Nanobody design against a Streptomyces WYL domain-containing protein

The target is a WYL domain-containing protein from an unclassified Streptomyces, possibly a single domain of it: MIRTLRTARRSLRAALAAGRHMVSAAISAHHRLLVRLLAAADTGAVVRIRYQDQHGTVSVRDISPHTLRPTNAGDITVRAFDWRDGEDTTFRTDRIQLAA

The starting nanobody, numbered sequentially like the target, is: QVQLQESGGGLVQAGGSLRLSCAASGRTFGLFPMGWYRQAPGKERELVATIDNGGFTNYADSVRGRFTIARDNAKNTVYLQMNSLNPEDTAVYYCNARQLPRGGTGSIPYWGQGTQVTVSS

Predicted complex (target, then binder):
């Protein structure tokens, strides 16, 4: 488990670095999100996000990230404490936008 | 293990102010993001404010501009300054801290017992 999580963080950073100079604005926004979530996991920051669930419903959440990992399908998820609901939740990072 | 104790609640007239305190017993307080929640009778618990390890804050829209969350890591204490109180702020207020794991699967919650705030007309 711990080696898998650290491998996922290394793989994430490599993907971000490889894609930077070729990215569109949307890909660049996703890259900035992943960097922000990793930094928040390292520092204990609370991040405000907009999250679109599987039904298309958008909500604003305050989250404290603690673990990012790839799935077998190639998506990247973040395990975080969701302050709104008071529980740990797994979020698909492709469904997250940073909010003000 | 961390224990949280809220204080500072009470009865106050509309337009008044209260300052809630959440004292933590334990070490590494500055590593825990903290929050205040409230629950009014017949309503679901709602998040009021958060403060992270760096001191950055977020507020529910209903309290923005009236409430201020602050932390004093030397005293292991988080404060909620509540100004311009109205009867709809009446609730039990709970302090929460989340110990985030390094490489683990879930955060560890610490909750206080709550303090009653009652705002009369």
């Amino acid at each position: 488990m711990i080696r898998t999580l650290r491998t996922a963080r290394r793989s994430l950073r490599a993907a971000l670095a490889a894609g930077r100079h070729m990215v569109s604005a949307a890909i660049s926004a996703h890259h900035r999100l992943l960097v922000r979530l990793l930094a928040a996991a390292d520092t204990g920051a609370v991040v405000r996000i907009r999250y679109q669930d599987q039904h298309g419903t958008v909500s604003v959440r305050d989250i404290s990230p603690h673990t990012l990992r790839p799935t077998n399908a190639g998506d990247i998820t973040v395990r975080a404490f969701d302050w709104r609901d008071g529980e740990d939740t797994t979020f698909r990072t492709d469904r997250i936008q940073l909010a003000a | 293990q961390v224990q949280l104790q809220e204080s500072g609640g009470g009865l106050v007239q509309a337009g008044g102010s209260l300052r809630l305190s959440c004292a933590a017993s334990g070490r590494t307080f500055g590593l825990f993001p903290m929050g205040w929640y409230r629950q009014a009778p017949g309503k679901e618990r709602e998040l009021v404010a958060t403060i992270d390890n760096g001191g950055f804050t977020n507020y529910a829209d209903s309290v923005r501009g009236r409430f201020t969350i602050a932390r004093d890591n030397a005293k292991n204490t988080v404060y909620l300054q509540m100004n311009s109180l109205n009867p709809e702020d009446t609730a039990v207020y709970y302090c929460n801290a989340r110990q985030l794991p390094r490489g683990g699967t879930g955060s560890i919650p610490y909750w206080g017992q709550g303090t009653q705030v009652t705002v009369s007309s």

All structures and outcomes here are computational predictions, and the effects on binding have not been measured in any experiment.

N58→L, in CDR2, is expected to make the nanobody a stronger binder. The asparagine lies against target R48 and D62, and leucine keeps those contacts while also reaching V46 on the target's strand. A nonpolar side chain probably suits the valine and the aliphatic stem of the arginine better than an amide does. Framework L47 also gains a contact with target R84. This variant becomes the working design.

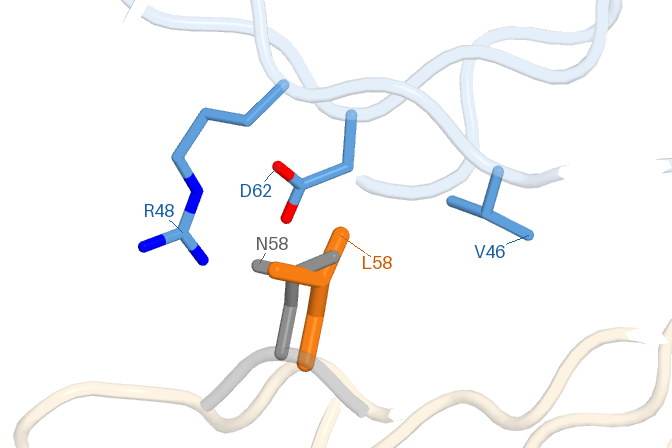
N58→L beside target V46, R48 and D62, with the old side chain in gray, the new one in orange and target residues in blue. Only one of the repeated predictions is pictured each time, with dashes for its possible hydrogen bonds; some don't hold up in repeat predictions, and the text doesn't count them.

With P33→L + G106→D, a much weaker binder is expected, and the model finds no reliable bound arrangement. P33 in CDR1 rests on target W83, while G106 in CDR3 only grazes target H66 and D88. Leucine may fit the tryptophan less well than the compact proline ring, or the new aspartate may be repelled by D88. Neither mutation is kept.

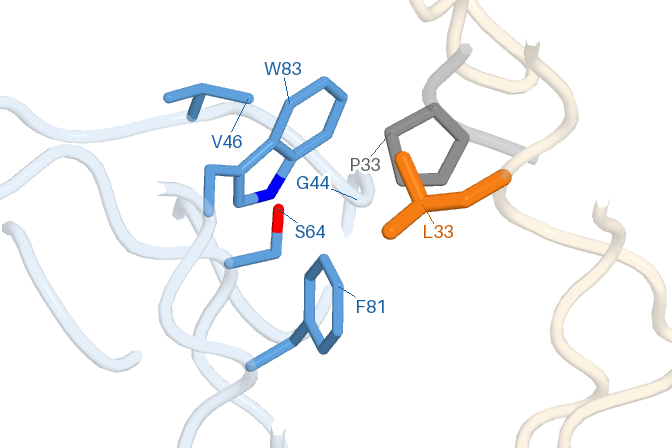
P33→L with target G44, V46, S64, F81 and W83.

R98→Q + R102→G, both in CDR3, gives what is expected to be a weaker binder. Glutamine still lies against target F81 and W83, as R98 does. Glycine, however, gives up the salt bridge between R102 and D42 on the target's helix and makes no lasting contact in its place. The binder's L47 also loses target R84. The missing charge pair is the likeliest cause, though the mutations are not separated here, and the working design keeps its arginines.

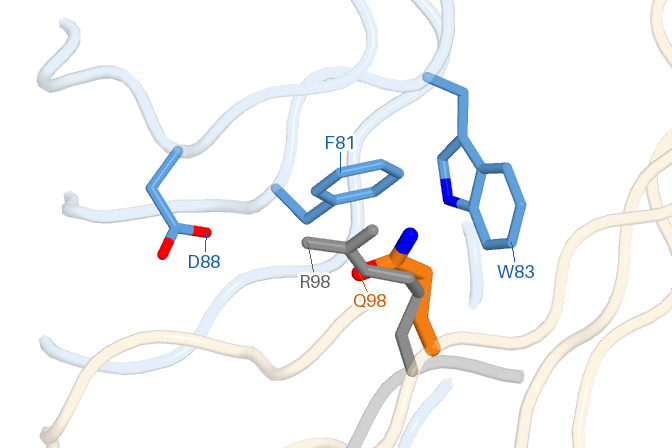
R98→Q with target F81, W83 and D88.

The variant M34→F + G35→A + P101→D + S107→A is expected to bind much more weakly and has no convincing placement on the target. In the working design, M34 and G35 only brush target W83, and P101 brushes target H66. S107 hydrogen bonds to target D88 through its backbone and its side chain, and alanine lacks the hydroxyl for the latter. That loss could matter, as could added bulk at the end of CDR1 or a loosened CDR3. The set is dropped.

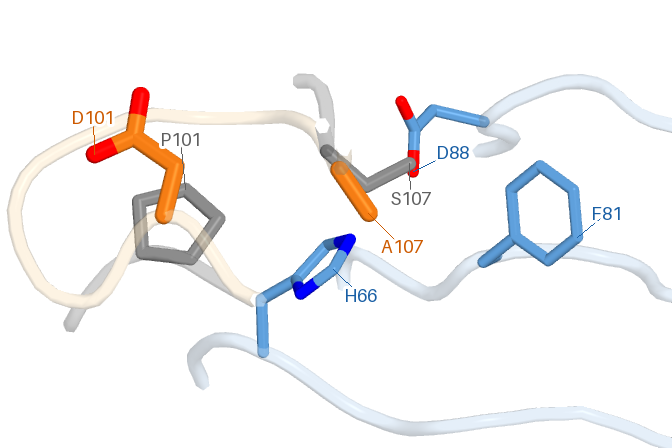
S107→A and P101→D with target H66, F81 and D88.

A stronger binder is expected from G104→R + G106→M. Position 104 hydrogen bonds to target H66 and T67 through its backbone both before and after, so the arginine side chain has no evident partner. At 106, methionine packs against target D88, which glycine hardly reaches. The added packing may help, and replacing glycines may also steady CDR3 along the target's strands. Both mutations enter the working design, with the credit undivided.

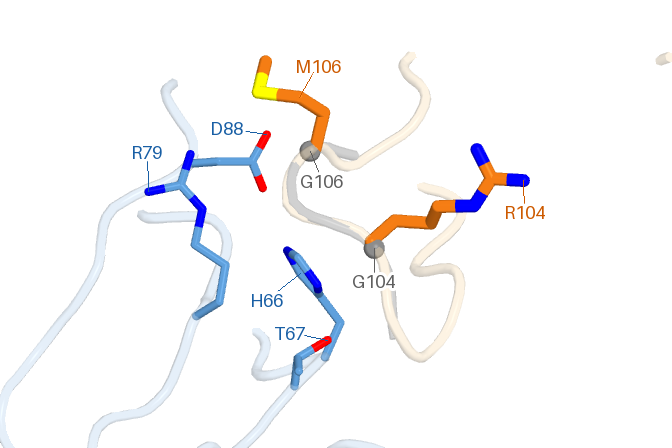
G104→R and G106→M with target H66, T67, R79 and D88.

L31→I + F56→Y is expected to be a much weaker binder, with no dependable model of the complex. L31 in CDR1 has no stable target contact, and F56 in CDR2 only skims target V46. Both changes are conservative, and these slight contacts do not explain so large a drop. The working design is unchanged.

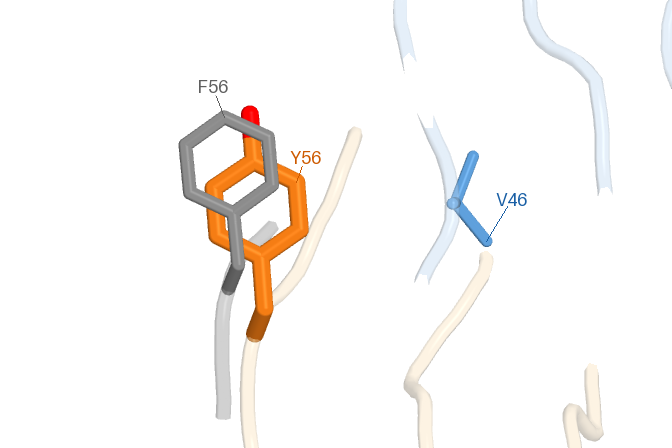
F56→Y with target V46.

For F56→G, the expectation is a much weaker binder that the model cannot place with confidence. Although the phenylalanine makes only marginal contact with target V46, glycine removes the whole ring and frees the backbone. The aromatic side chain may therefore help shape CDR2 or shield the edge of the interface. F56 stays.

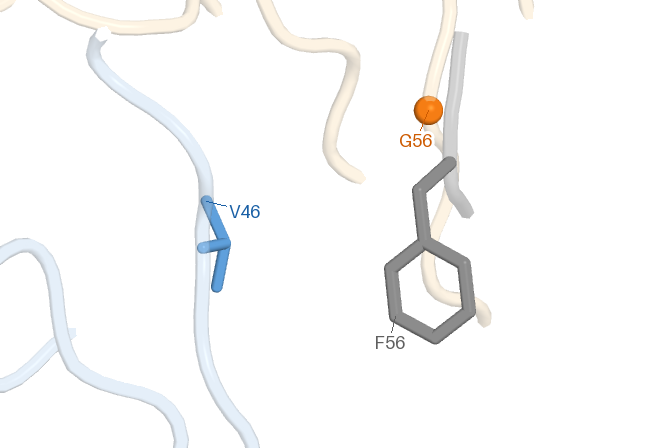
F56→G with target V46.

T50→F + R102→L is also expected to bind far more weakly, and no credible complex emerges. T50 in CDR2 fits against target V46 and W83, where a phenyl ring may be too large. R102 packs on target A41 and pairs with D42, and leucine cannot supply that charge. Either change could be responsible, and both are discarded.

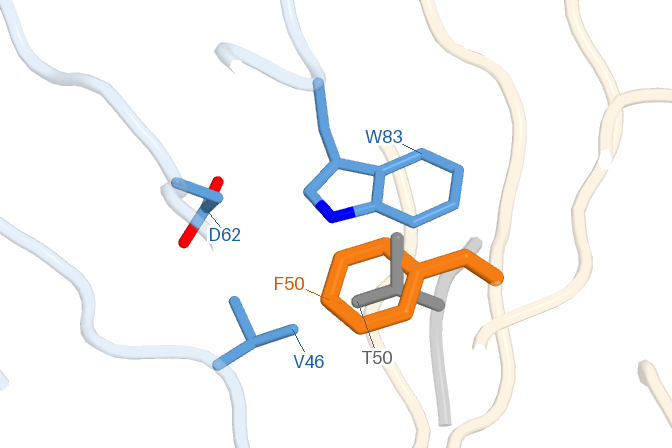
T50→F with target V46, D62 and W83.

The mutation D52→F is expected to yield a much weaker binder, without a trustworthy bound structure. This CDR2 aspartate sits against target A45 and V46 and hydrogen bonds to the backbone of V46. Phenylalanine cannot make that bond and needs more room. The result suggests that the spot calls for a small hydrogen bond acceptor, despite the nonpolar side chains around it. D52 is retained.

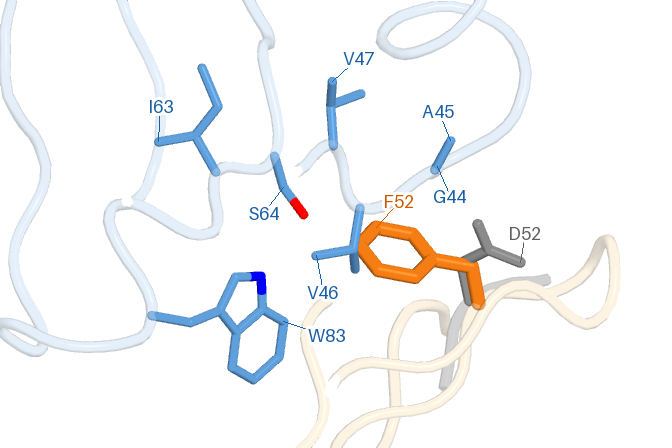
D52→F, laid onto the working design's pose, with target G44, A45, V46 and W83.

Combining T50→F + G103→H gives a much weaker expected binder, whose position on the target is unresolved. Phenylalanine again replaces the small threonine next to target V46 and W83. G103 hydrogen bonds through its backbone to target T67, and a histidine could disturb the local loop shape that allows this. Crowding at 50 is a plausible common thread with the earlier T50→F variant, but remains an inference. Neither change carries forward.

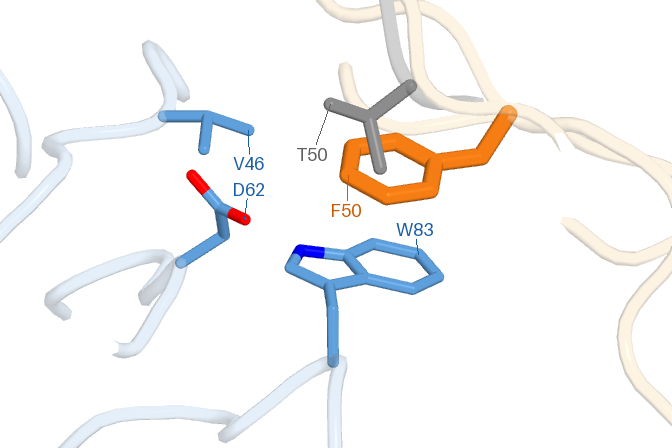
T50→F with target V46, D62 and W83.

R98→F + R102→W is expected to be a far weaker binder, and the model settles on no clear binding mode. R98 lies along target F81 and W83, which might seem to invite another aromatic, but a rigid ring cannot bend as an arginine chain does. Tryptophan at 102 also removes the charge that pairs with target D42. The contributions cannot be told apart, and both arginines stay.

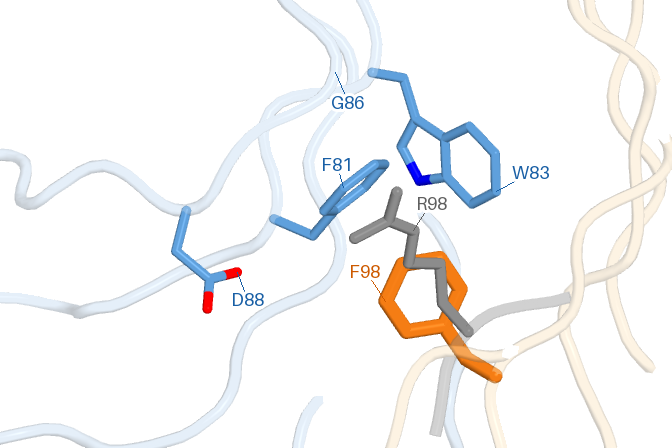
R98→F with target F81, W83, G86 and D88.

Much weaker binding is expected of D52→A + L100→T + R102→H + T105→S, which cannot be reliably positioned either. The variant removes the carboxylate that bonds to the target's V46 backbone, shortens the leucine that covers target S64 and H66, and replaces the arginine facing target D42. T105 bonds to target R79 through its backbone, which serine could in principle preserve. With so much changed, no single cause stands out, and the variant is set aside.

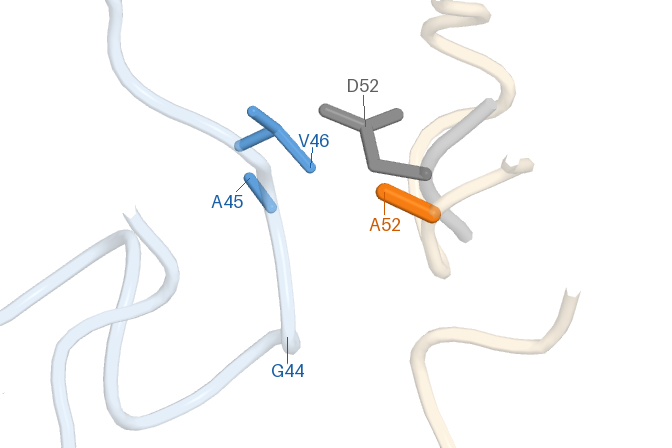
D52→A with target G44, A45 and V46.

T50→L + D52→I is expected to make a much weaker binder, again without a well-defined complex. The original residues both touch target V46, with T50 also on W83 and D52 on A45. The replacements make this patch more hydrophobic, but they add bulk and forfeit the hydrogen bond to the V46 backbone, which probably outweighs any extra packing. T50 and D52 remain.

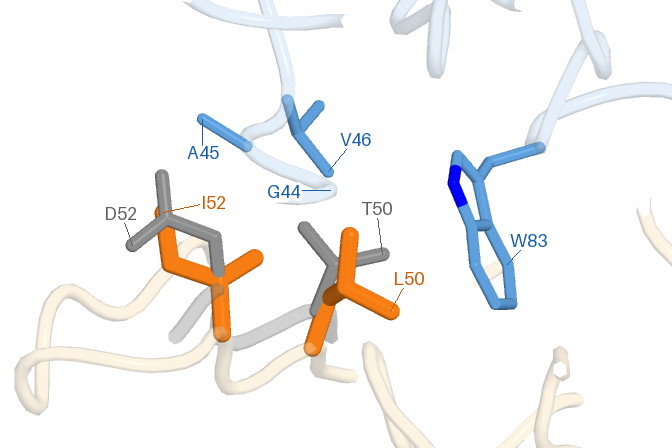
D52→I and T50→L with target G44, A45, V46 and W83.

L31→I + N53→Y + F56→Y + T105→R is expected to be a stronger binder. The clearest gain is at 56, where tyrosine packs on target V46 and hydrogen bonds to target R48 and D62, using a hydroxyl that phenylalanine lacks. I31 now grazes target D42, T43 and G44. Y53 brushes target T43, where the asparagine brushed T43 and G44. R105 keeps the backbone bond to target R79, although it brings like charges close together.

The surrounding interface shifts too. Binder L58 reaches target W83, L100 reaches G44, and the P101 backbone bonds to H66, while binder P33 leaves G44 and framework Y37 loses its packing and hydrogen bond with W83. Since L31→I + F56→Y fared poorly as a pair, their effect seems to depend on the changes at 53 or 105, and no mutation can be credited alone. All four join the working design.

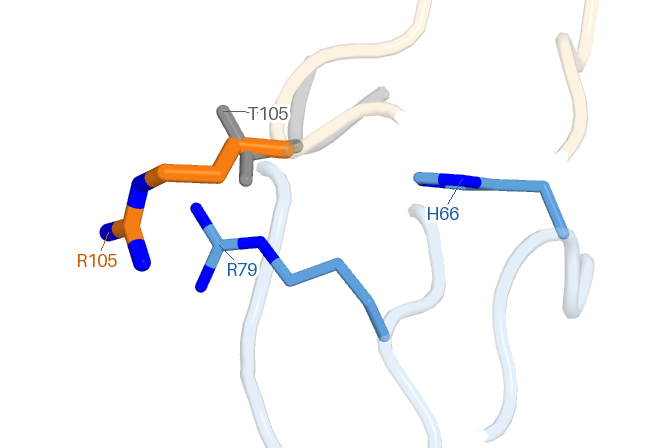
T105→R with target H66 and R79.

With I31→D, the nanobody is expected to be a weaker binder. Aspartate still grazes target T43 and G44 but no longer D42, whose negative charge may repel it. CDR2 loosens as well: D52 stops packing on target V46, Y56 loses its bond to target D62, and L58 leaves target W83. Binder P33 and Y37 recover their earlier contacts, apparently without making up the difference. I31 is kept.

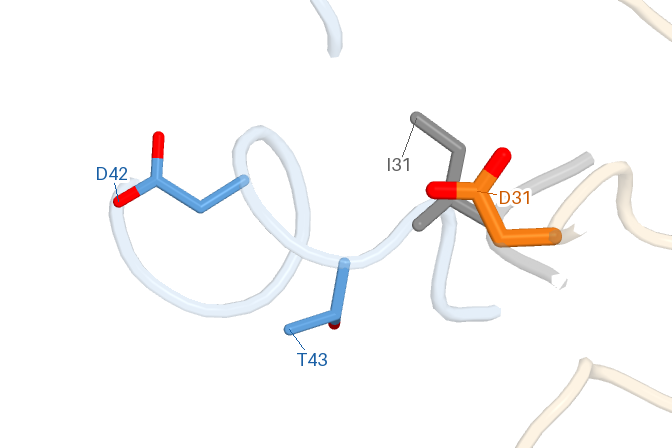
I31→D with target D42 and T43.

The pair I31→S + G103→S is expected to bind much more weakly. Serine at 31 retains only light contact with target T43 and G44. The larger change is at 103, where the glycine backbone bonds to target T67 and R69, whereas serine merely skims R69. The backbone of binder R102 picks up T67 instead, which suggests a rearranged loop. Glycine may permit a conformation that serine resists, though position 31 could contribute. Both mutations are dropped.

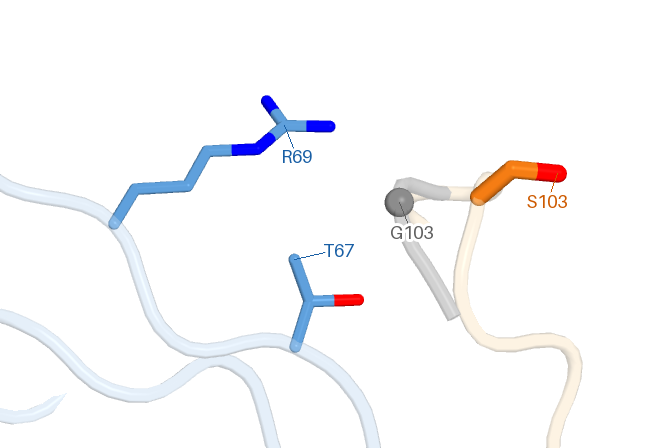
G103→S with target T67 and R69.

On its own, D52→I is expected to produce a much weaker binder, with no secure placement on the target. Isoleucine could in principle pack on target A45 and V46, but its side chain cannot hydrogen bond to the V46 backbone. That deficiency is shared by the phenylalanine and alanine tried here, pointing to the polar contact as the important feature. The aspartate stays.

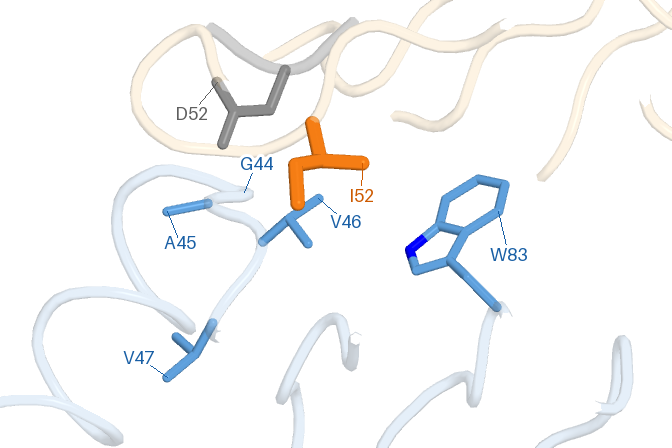
D52→I, laid onto the working design's pose, with target G44, A45, V46 and W83.

R102→I is expected to be a much weaker binder. The arginine packs on target A41 and forms a salt bridge with D42, while isoleucine leaves that helix and only brushes target H66 and T67. Binder L58 also loses target W83, though P33 regains G44. This isolated change supports the idea that a long, positive side chain is needed here, in line with the other replacements at 102. R102 remains.

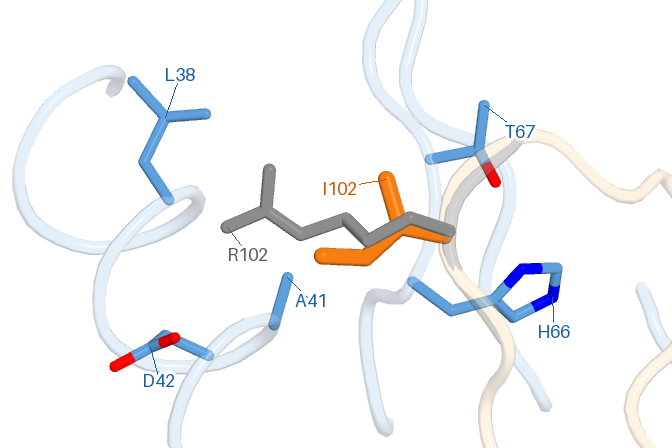
R102→I with target L38, A41, D42, H66 and T67.

R105→M is expected to be neither a stronger nor a weaker binder. The backbone hydrogen bond to target R79 persists, and methionine packs against that residue without the like-charge pairing. The repulsion therefore seems to cost little, and the backbone may matter more than the side chain's charge. The working design keeps R105.

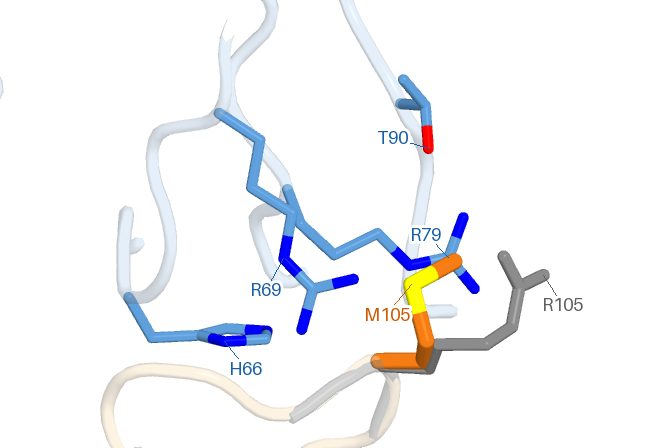
R105→M with target H66, R69, R79 and T90.

The best design overall carries L31→I + N53→Y + F56→Y + N58→L + G104→R + T105→R + G106→M. Its interface is modeled with confidence, and it is expected to be a much stronger binder than the starting nanobody: QVQLQESGGGLVQAGGSLRLSCAASGRTFGIFPMGWYRQAPGKERELVATIDYGGYTLYADSVRGRFTIARDNAKNTVYLQMNSLNPEDTAVYYCNARQLPRGRRMSIPYWGQGTQVTVSS

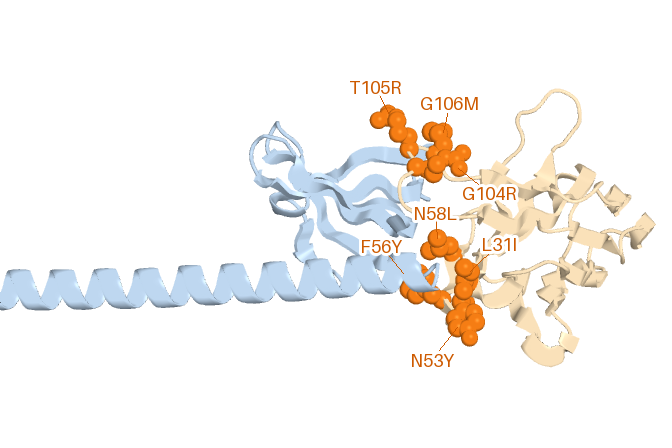
The final complex, with the target in pale blue, the binder in pale orange and the side chains that differ from the start as orange spheres.

The predictions favor a binder that covers target V46 and W83 with closely fitted side chains. Binder P33, L47, T50 and L58 pack on W83, and R98 lies on neighboring target F81. Position 52 calls for aspartate to bond to the V46 backbone, and 58 favors leucine over asparagine. Tyrosine at 56 links to target R48 and D62, but is favored only in the company of the mutations at 31, 53 and 105.

Along CDR3, the models favor arginine at 102 for target D42, leucine at 100 against target S64 and H66, and glycine at 103 within a stretch of backbone that bonds to target H66, T67, R69 and R79. Binder M106 and S107 engage target D88, and 105 accepts arginine or methionine. The clearest things to avoid are hydrophobic replacements at 52 or 102, glycine at 56 and aspartate at 31. Larger residues at 50 and any side chain at 103 also look unfavorable, although they appear only in combination with other mutations.